# Side-chain swaps in a minibinder against 7,8-dihydroneopterin aldolase

The target was 7,8-dihydroneopterin aldolase from Alteromonadaceae: MTSPIAHSDRVLIRNLQLDVLIGVYDFERLAPQRVIFEVDLHTDCRPAGLSDNVVDAVNYAQVTDVITKISVASEYQLLEALAEDVATQVLAQFSTVSCIDITIHKPDIMPNDVKVAIAISRTRAAQY

The starting design was a 64-residue minibinder: SREEEKEELRKKMRDIIELIKMLKKKKKEAEESGDEAEAFELAMHINFNKHVYKMYLRKLRRLQ

Here is the predicted structure of the unmutated complex.
Amino acid sequence: MTSPIAHSDRVLIRNLQLDVLIGVYDFERLAPQRVIFEVDLHTDCRPAGLSDNVVDAVNYAQVTDVITKISVASEYQLLEALAEDVATQVLAQFSTVSCIDITIHKPDIMPNDVKVAIAISRTRAAQY
Amino acid sequence: SREEEKEELRKKMRDIIELIKMLKKKKKEAEESGDEAEAFELAMHINFNKHVYKMYLRKLRRLQ
């Protein structure tokens, strides 16, 4: 029996802080700024829970490495574009992840300590 | 070398401090002339450079 597509189990990545070239202003193109990722990887955790074998789990260290490599190498203007690229690559590379939720915070730029972020959710498309 | 890299960082950090001073002066001028949009953008530019300074400071501390 294949894992259910829709279930509440998730692998969570929190407080992933990266220095990323992001933003539309000319001064934002000159150096990276801090972003913070929060990622939920929807996957059935029961097989790993029953086997205690890492081959049955989503490898969150590898997911983190993928997100880091994409983000650090990227030069997107919009957080939405960065999130879209990350979602596409993670779903393509981690077949047991049925859905990915990504929040990217841009915590340092706004005056008066205003915090801005975007959040997207992407579900694995049917393959033919 | 390691010592050349440290000195490069210190120079960049001094340059950022001077840039922030100039940006604050421009922001005050924009506020006095009623250009709220420019003042807001300058505030973001100042905040951006404060964090660039912190990034260089972290790099410098890792080299010491």

The site on the target combined exposed hydrophobic side chains (Y25, F27, A31, P32 and the loop residues I109, M110 and P111) with the polar D19, E28, Q33 and D108. The binder met it with its second helix, from F40 to R58. All structures and outcomes here came from model predictions, and none from experiment.

Each mutant carried two swaps and was compared with the template, the best design up to that point. Swaps lay in the second helix unless noted.

## H45→F and F48→Y

H45→F with F48→Y was strongly disfavored by the calculation. In the template, H45 had rested on the target's F27, while F48 lay among target residues F27, E28, A31, Q33 and I109. Both swaps enlarged a ring beside F27, so crowding was possible, but the mutant gave no reliable bound structure to inspect.

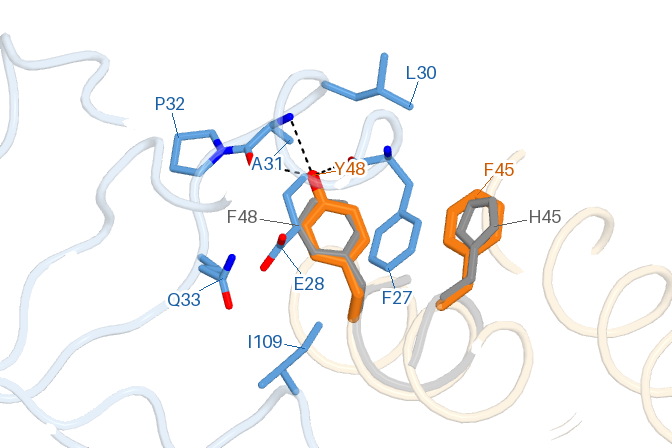
F48→Y and H45→F near target F27, A31 and I109, with old side chains in gray, new ones in orange and target residues in blue. Each close-up shows one of several predicted models, with close polar atoms joined by dashes; only those that persist from model to model count as bonds in the text.

## E41→A and V52→H

With E41→A and V52→H, predicted binding was reduced. Alanine kept the glutamate's contact with the target's Y25. Histidine traded valine's packing on target A31 for a hydrogen bond to the backbone of P32. Meanwhile the binder's M55 lost its contacts and R58 lost its salt bridge to target D19, suggesting that the larger residue displaced this end of the helix.

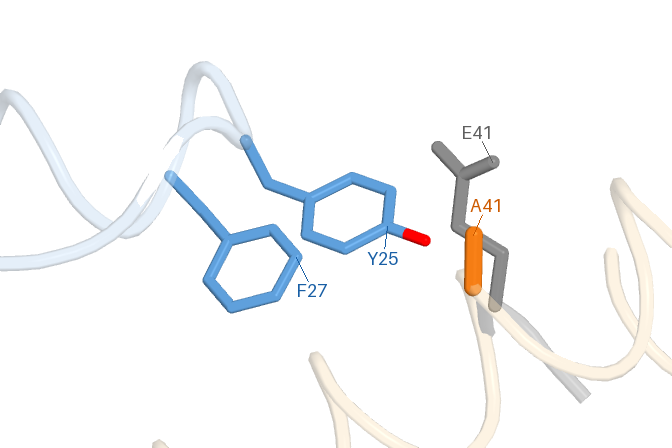
E41→A beside target Y25 and F27.

## M44→R and V52→R

Predicted affinity decreased sharply with M44→R and V52→R, and no dependable complex emerged. M44 had lain against the target's Y25 and I109, and V52 against its A31. Placing long, charged side chains on these nonpolar surfaces probably cost hydration with little in return.

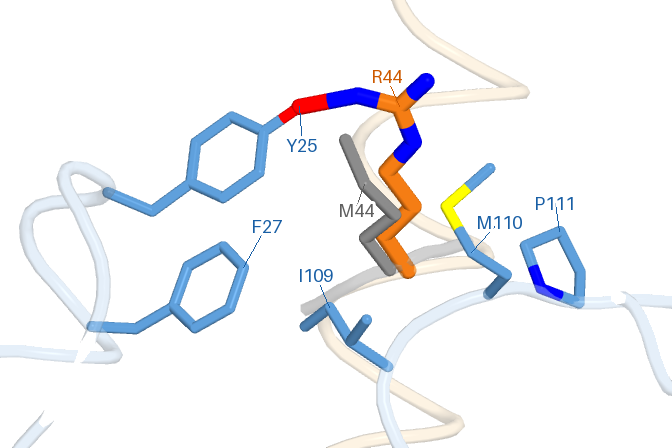
M44→R among target Y25, F27 and I109.

## M44→N and H51→R

The mutant with M44→N and H51→R was predicted to bind far more weakly. H51 had hydrogen-bonded to the target's D108, and arginine could in principle pair with that acid, but the model could not place the binder with confidence. Short, polar asparagine may have been a poor substitute for methionine against target Y25 and I109.

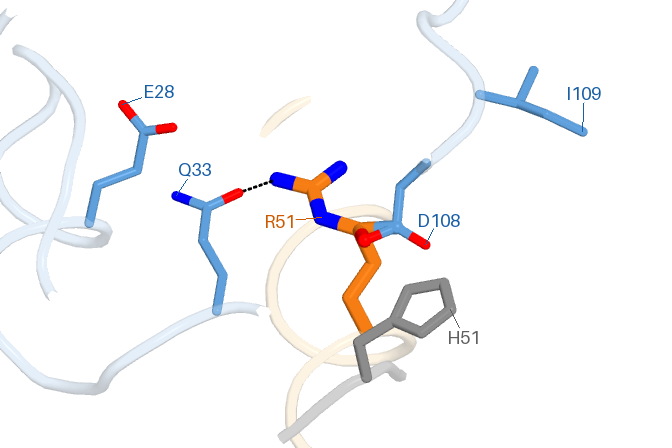
H51→R near target Q33, D108 and I109.

## E41→D and N47→G

The modelled interface deteriorated with E41→D and N47→G. The shorter aspartate only grazed the target's Y25 and F27. N47 had packed on target I109 and hydrogen-bonded to the backbone of I109 and M110, none of which glycine retained. The bond from binder H51 to target D108 also vanished, so the hold on this loop appeared to loosen.

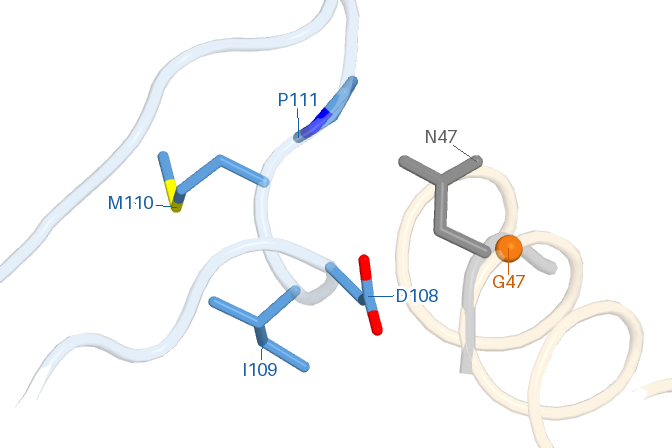
N47→G facing the target loop from D108 to P111.

## H45→D and M55→I

Pairing H45→D with M55→I reduced predicted binding. Aspartate still touched the target's F27, although a carboxylate is a poor partner for an aromatic face. Isoleucine kept methionine's contact with target D19 but exchanged P32 for Q33, perhaps because its branched shape reached differently. Either swap could have been responsible.

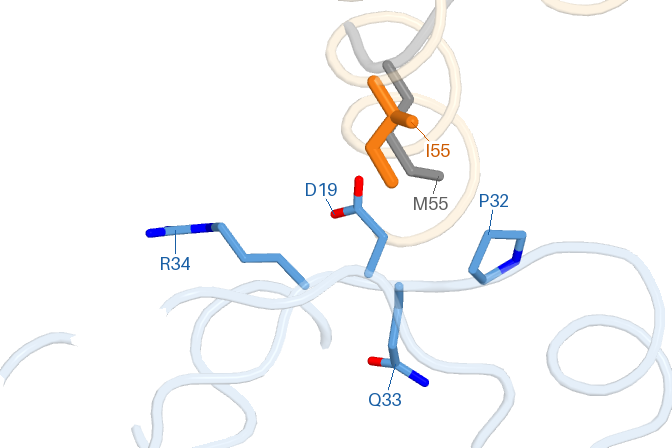
M55→I near target D19, P32 and Q33.

## M44→Y and M55→W

M44→Y with M55→W was disfavored by the calculation. Tyrosine extended methionine's packing to the target's F27, E28 and M110 and hydrogen-bonded to its E28 and K106. Tryptophan stayed on target D19 and P32, adding a hydrogen bond to D19. These richer contacts did not explain the result.

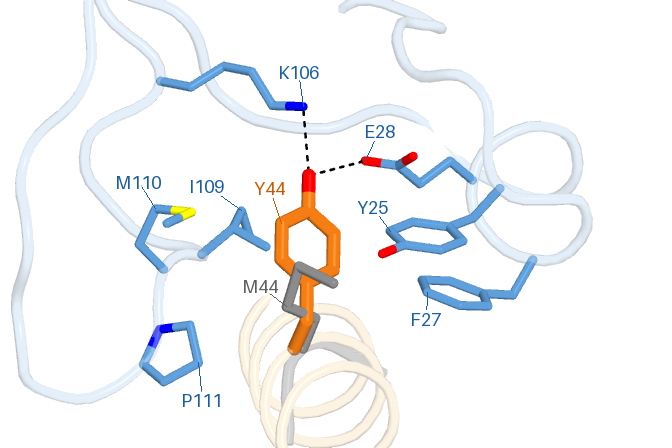
M44→Y among target Y25, E28, K106 and I109.

## F40→L and V52→A

Predicted affinity increased with F40→L and V52→A, and this mutant became the template. Leucine kept the target's P111 but released M110, which the binder's M44 now reached. Alanine gave up valine's contact with target A31. Smaller side chains may have let the helix settle more comfortably, though neither swap was tested alone.

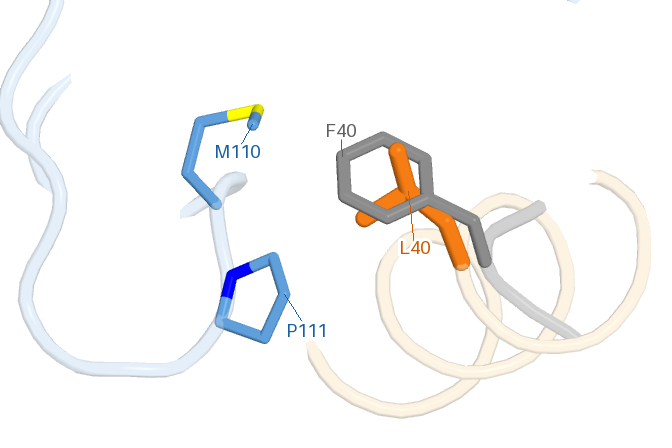
F40→L beside target M110 and P111.

## F48→Y and R58→S

With F48→Y and R58→S, the modelled interface deteriorated badly. The tyrosine hydrogen-bonded to the backbone of the target's F27 and A31 but lost phenylalanine's contact with I109. Serine removed the salt bridge to target D19. Burying a hydroxyl costs hydration, so the new bonds may have offered little to offset these losses.

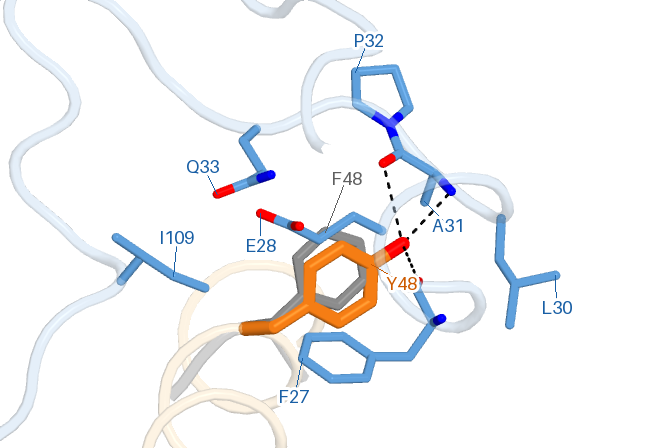
F48→Y among target F27, A31, Q33 and I109.

## H51→G and R62→A

The calculation favored H51→G with R62→A, and both were carried forward. H51 had been lying against the target's D108, whereas glycine made no lasting contact. Position 62 stayed off the target before and after. The contacts gave no clear reason for the gain, although removing bulk beside D108 might have eased the fit.

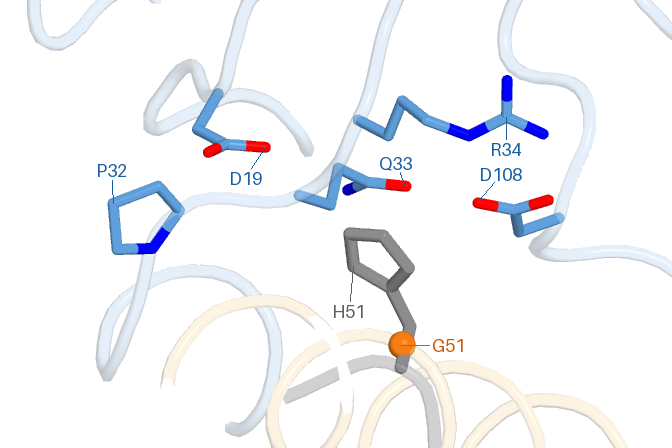
H51→G near target D19, Q33 and D108.

## K24→I and A52→P

K24→I, in the first helix, together with A52→P greatly reduced predicted binding. Neither position held the target before or after. However, the binder's N47 lost its bond to the backbone of target I109, and M55 left target D19 and P32. Proline lacks the amide hydrogen that a helix needs, so a distorted binding helix was the likely cause.

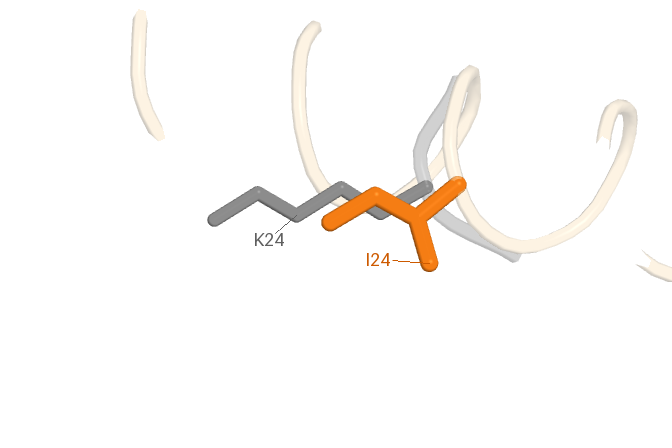
K24→I, with no target residue close enough to be drawn.

## N49→S and M55→Y

Predicted binding was improved by N49→S with M55→Y, giving a new template. Position 49 made no stable target contact in either form. Tyrosine lay on the target's D19 and P32, as methionine had, while binder F48 lost touch with target I109. An aromatic ring can stack well on proline, but the earlier tryptophan mutant suggested that a ring alone was no guarantee.

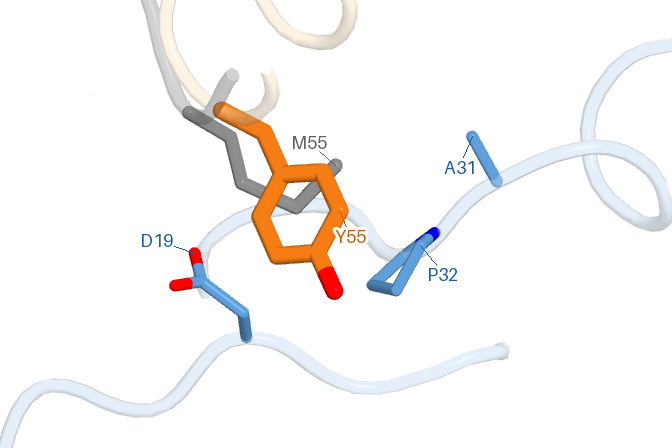
M55→Y beside target D19, A31 and P32.

## I16→T and Y55→R

The combination of I16→T, in the first helix, and Y55→R was predicted to bind more weakly. Arginine kept tyrosine's partners, target D19 and P32, and added a hydrogen bond to the P32 backbone; binder F48 also regained target I109. These contacts left the decline unexplained. Position 16 stayed clear of the target, but a polar threonine there may have weakened the binder's own fold.

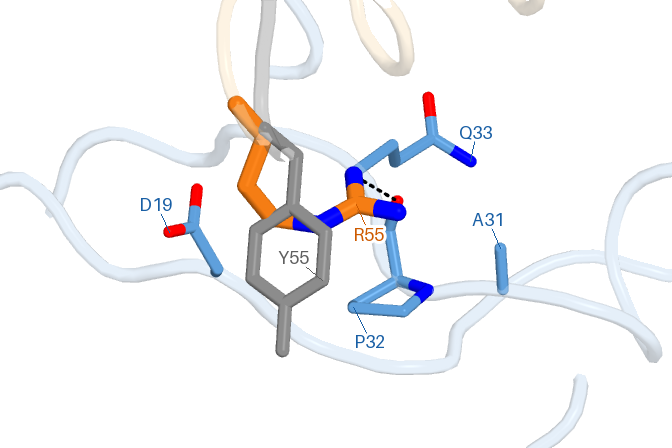
Y55→R near target D19, P32 and Q33.

## N47→D and F48→Y

N47→D with F48→Y brought a large decrease in predicted affinity. Aspartate, unable to donate hydrogen bonds as asparagine does, lost the bonds to the backbone of target I109 and M110 and merely brushed that loop. Tyrosine again bonded to the backbone of target F27 and A31. Elsewhere, binder M44 left target I109, binder Y56 reached target A31, and binder R58 approached the target's similarly charged R34, suggesting that the helix had shifted.

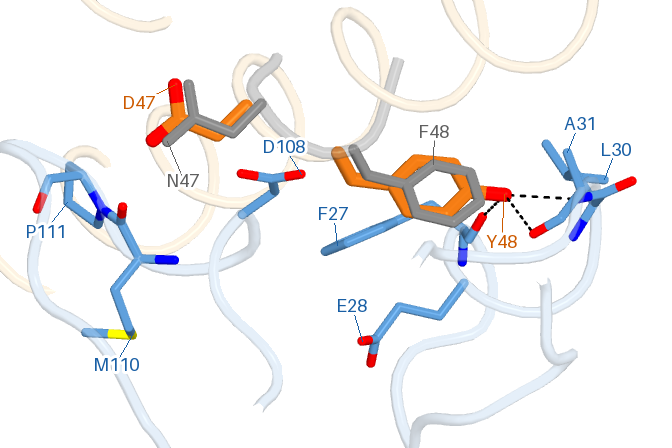
F48→Y and N47→D near target F27, A31, D108 and M110.

## E41→K and M44→F

The calculation strongly disfavored E41→K with M44→F. Lysine touched the target's F27 as well as Y25. Phenylalanine kept methionine's partners and added target P111, which the binder's L40 lost. The rigid ring may have pushed its neighbor aside, though the charge reversal could also have contributed.

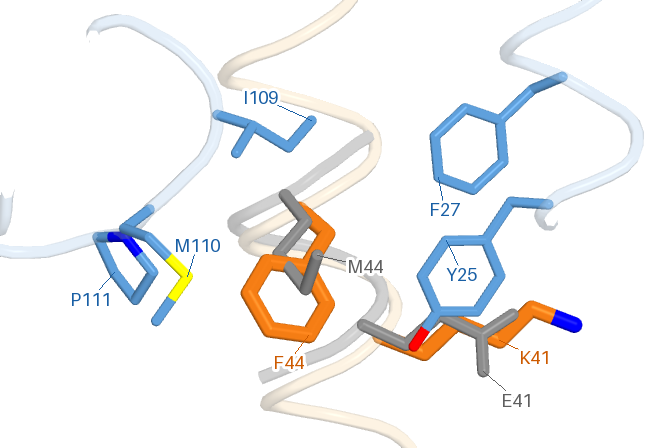
M44→F and E41→K beside target Y25, F27, I109 and P111.

## H45→M and F48→H

Predicted binding was reduced with H45→M and F48→H. Methionine stayed on the target's F27. Histidine kept phenylalanine's partners, reached target I109 and hydrogen-bonded to the A31 backbone. As with tyrosine, a more polar ring may have suited this position less well despite the added bond.

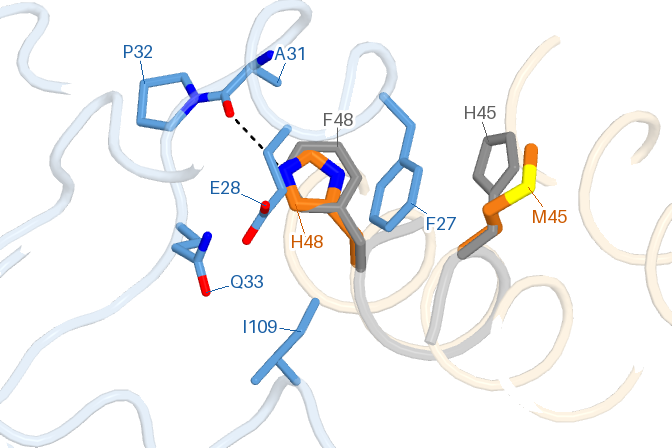
F48→H and H45→M near target F27, A31, Q33 and I109.

## L40→E and H45→N

The modelled interface deteriorated with L40→E and H45→N. Glutamate lost leucine's packing on the target's P111 and only skimmed M110, as might be expected of a charge beside a nonpolar patch. Asparagine still met target F27, but with less surface to offer than histidine's ring.

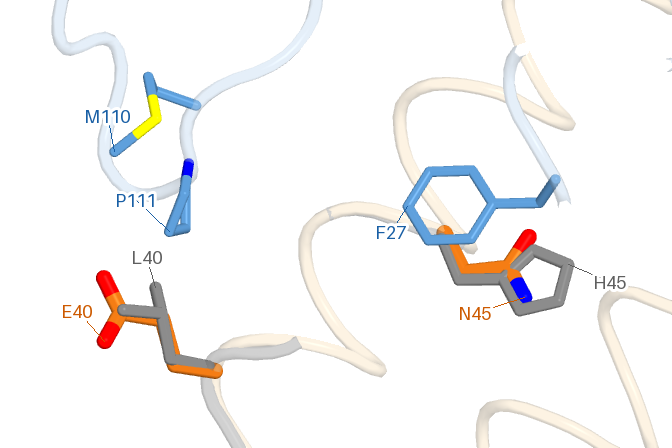
L40→E and H45→N near target F27, M110 and P111.

## What this target wants from a binder

The best design overall carried F40→L, N49→S, H51→G, V52→A, M55→Y and R62→A: SREEEKEELRKKMRDIIELIKMLKKKKKEAEESGDEAEALELAMHINFSKGAYKYYLRKLRALQ

It was predicted to bind much more tightly than the starting design, with a confidently modelled interface.

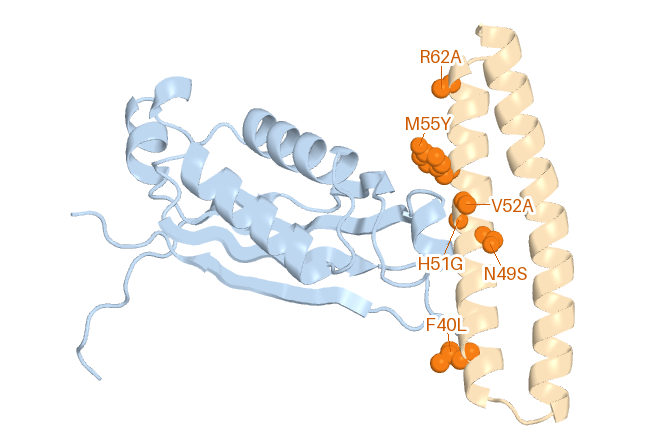
The final complex, with the target in pale blue, the binder in pale orange and side chains that differ from the start as orange spheres.

Because swaps came in pairs, preferences at single positions remained inferences. The predictions favored a largely hydrophobic helix face: L40 and A43 on the target's P111, flexible M44 across its Y25, I109 and M110, and F48 among its F27, E28, A31 and Q33. Every mutant that replaced M44 or F48 was disfavored, even when it gained hydrogen bonds.

Around that core, the predictions favored keeping the binder's N47 amide bonded to the backbone of target I109 and M110, E41 on target Y25, and the H45 ring on target F27. Farther along the helix, they favored small residues at binder positions 51 and 52, tyrosine at 55 on target P32 and D19, and R58 in a salt bridge with D19.

The calculations argued against charged residues at binder positions 40, 44 and 47, rings at 44, polar rings at 48, bulk at 51 or 52, and proline at 52. Extra contacts were an unreliable guide, since each gain in predicted binding came with a contact given up.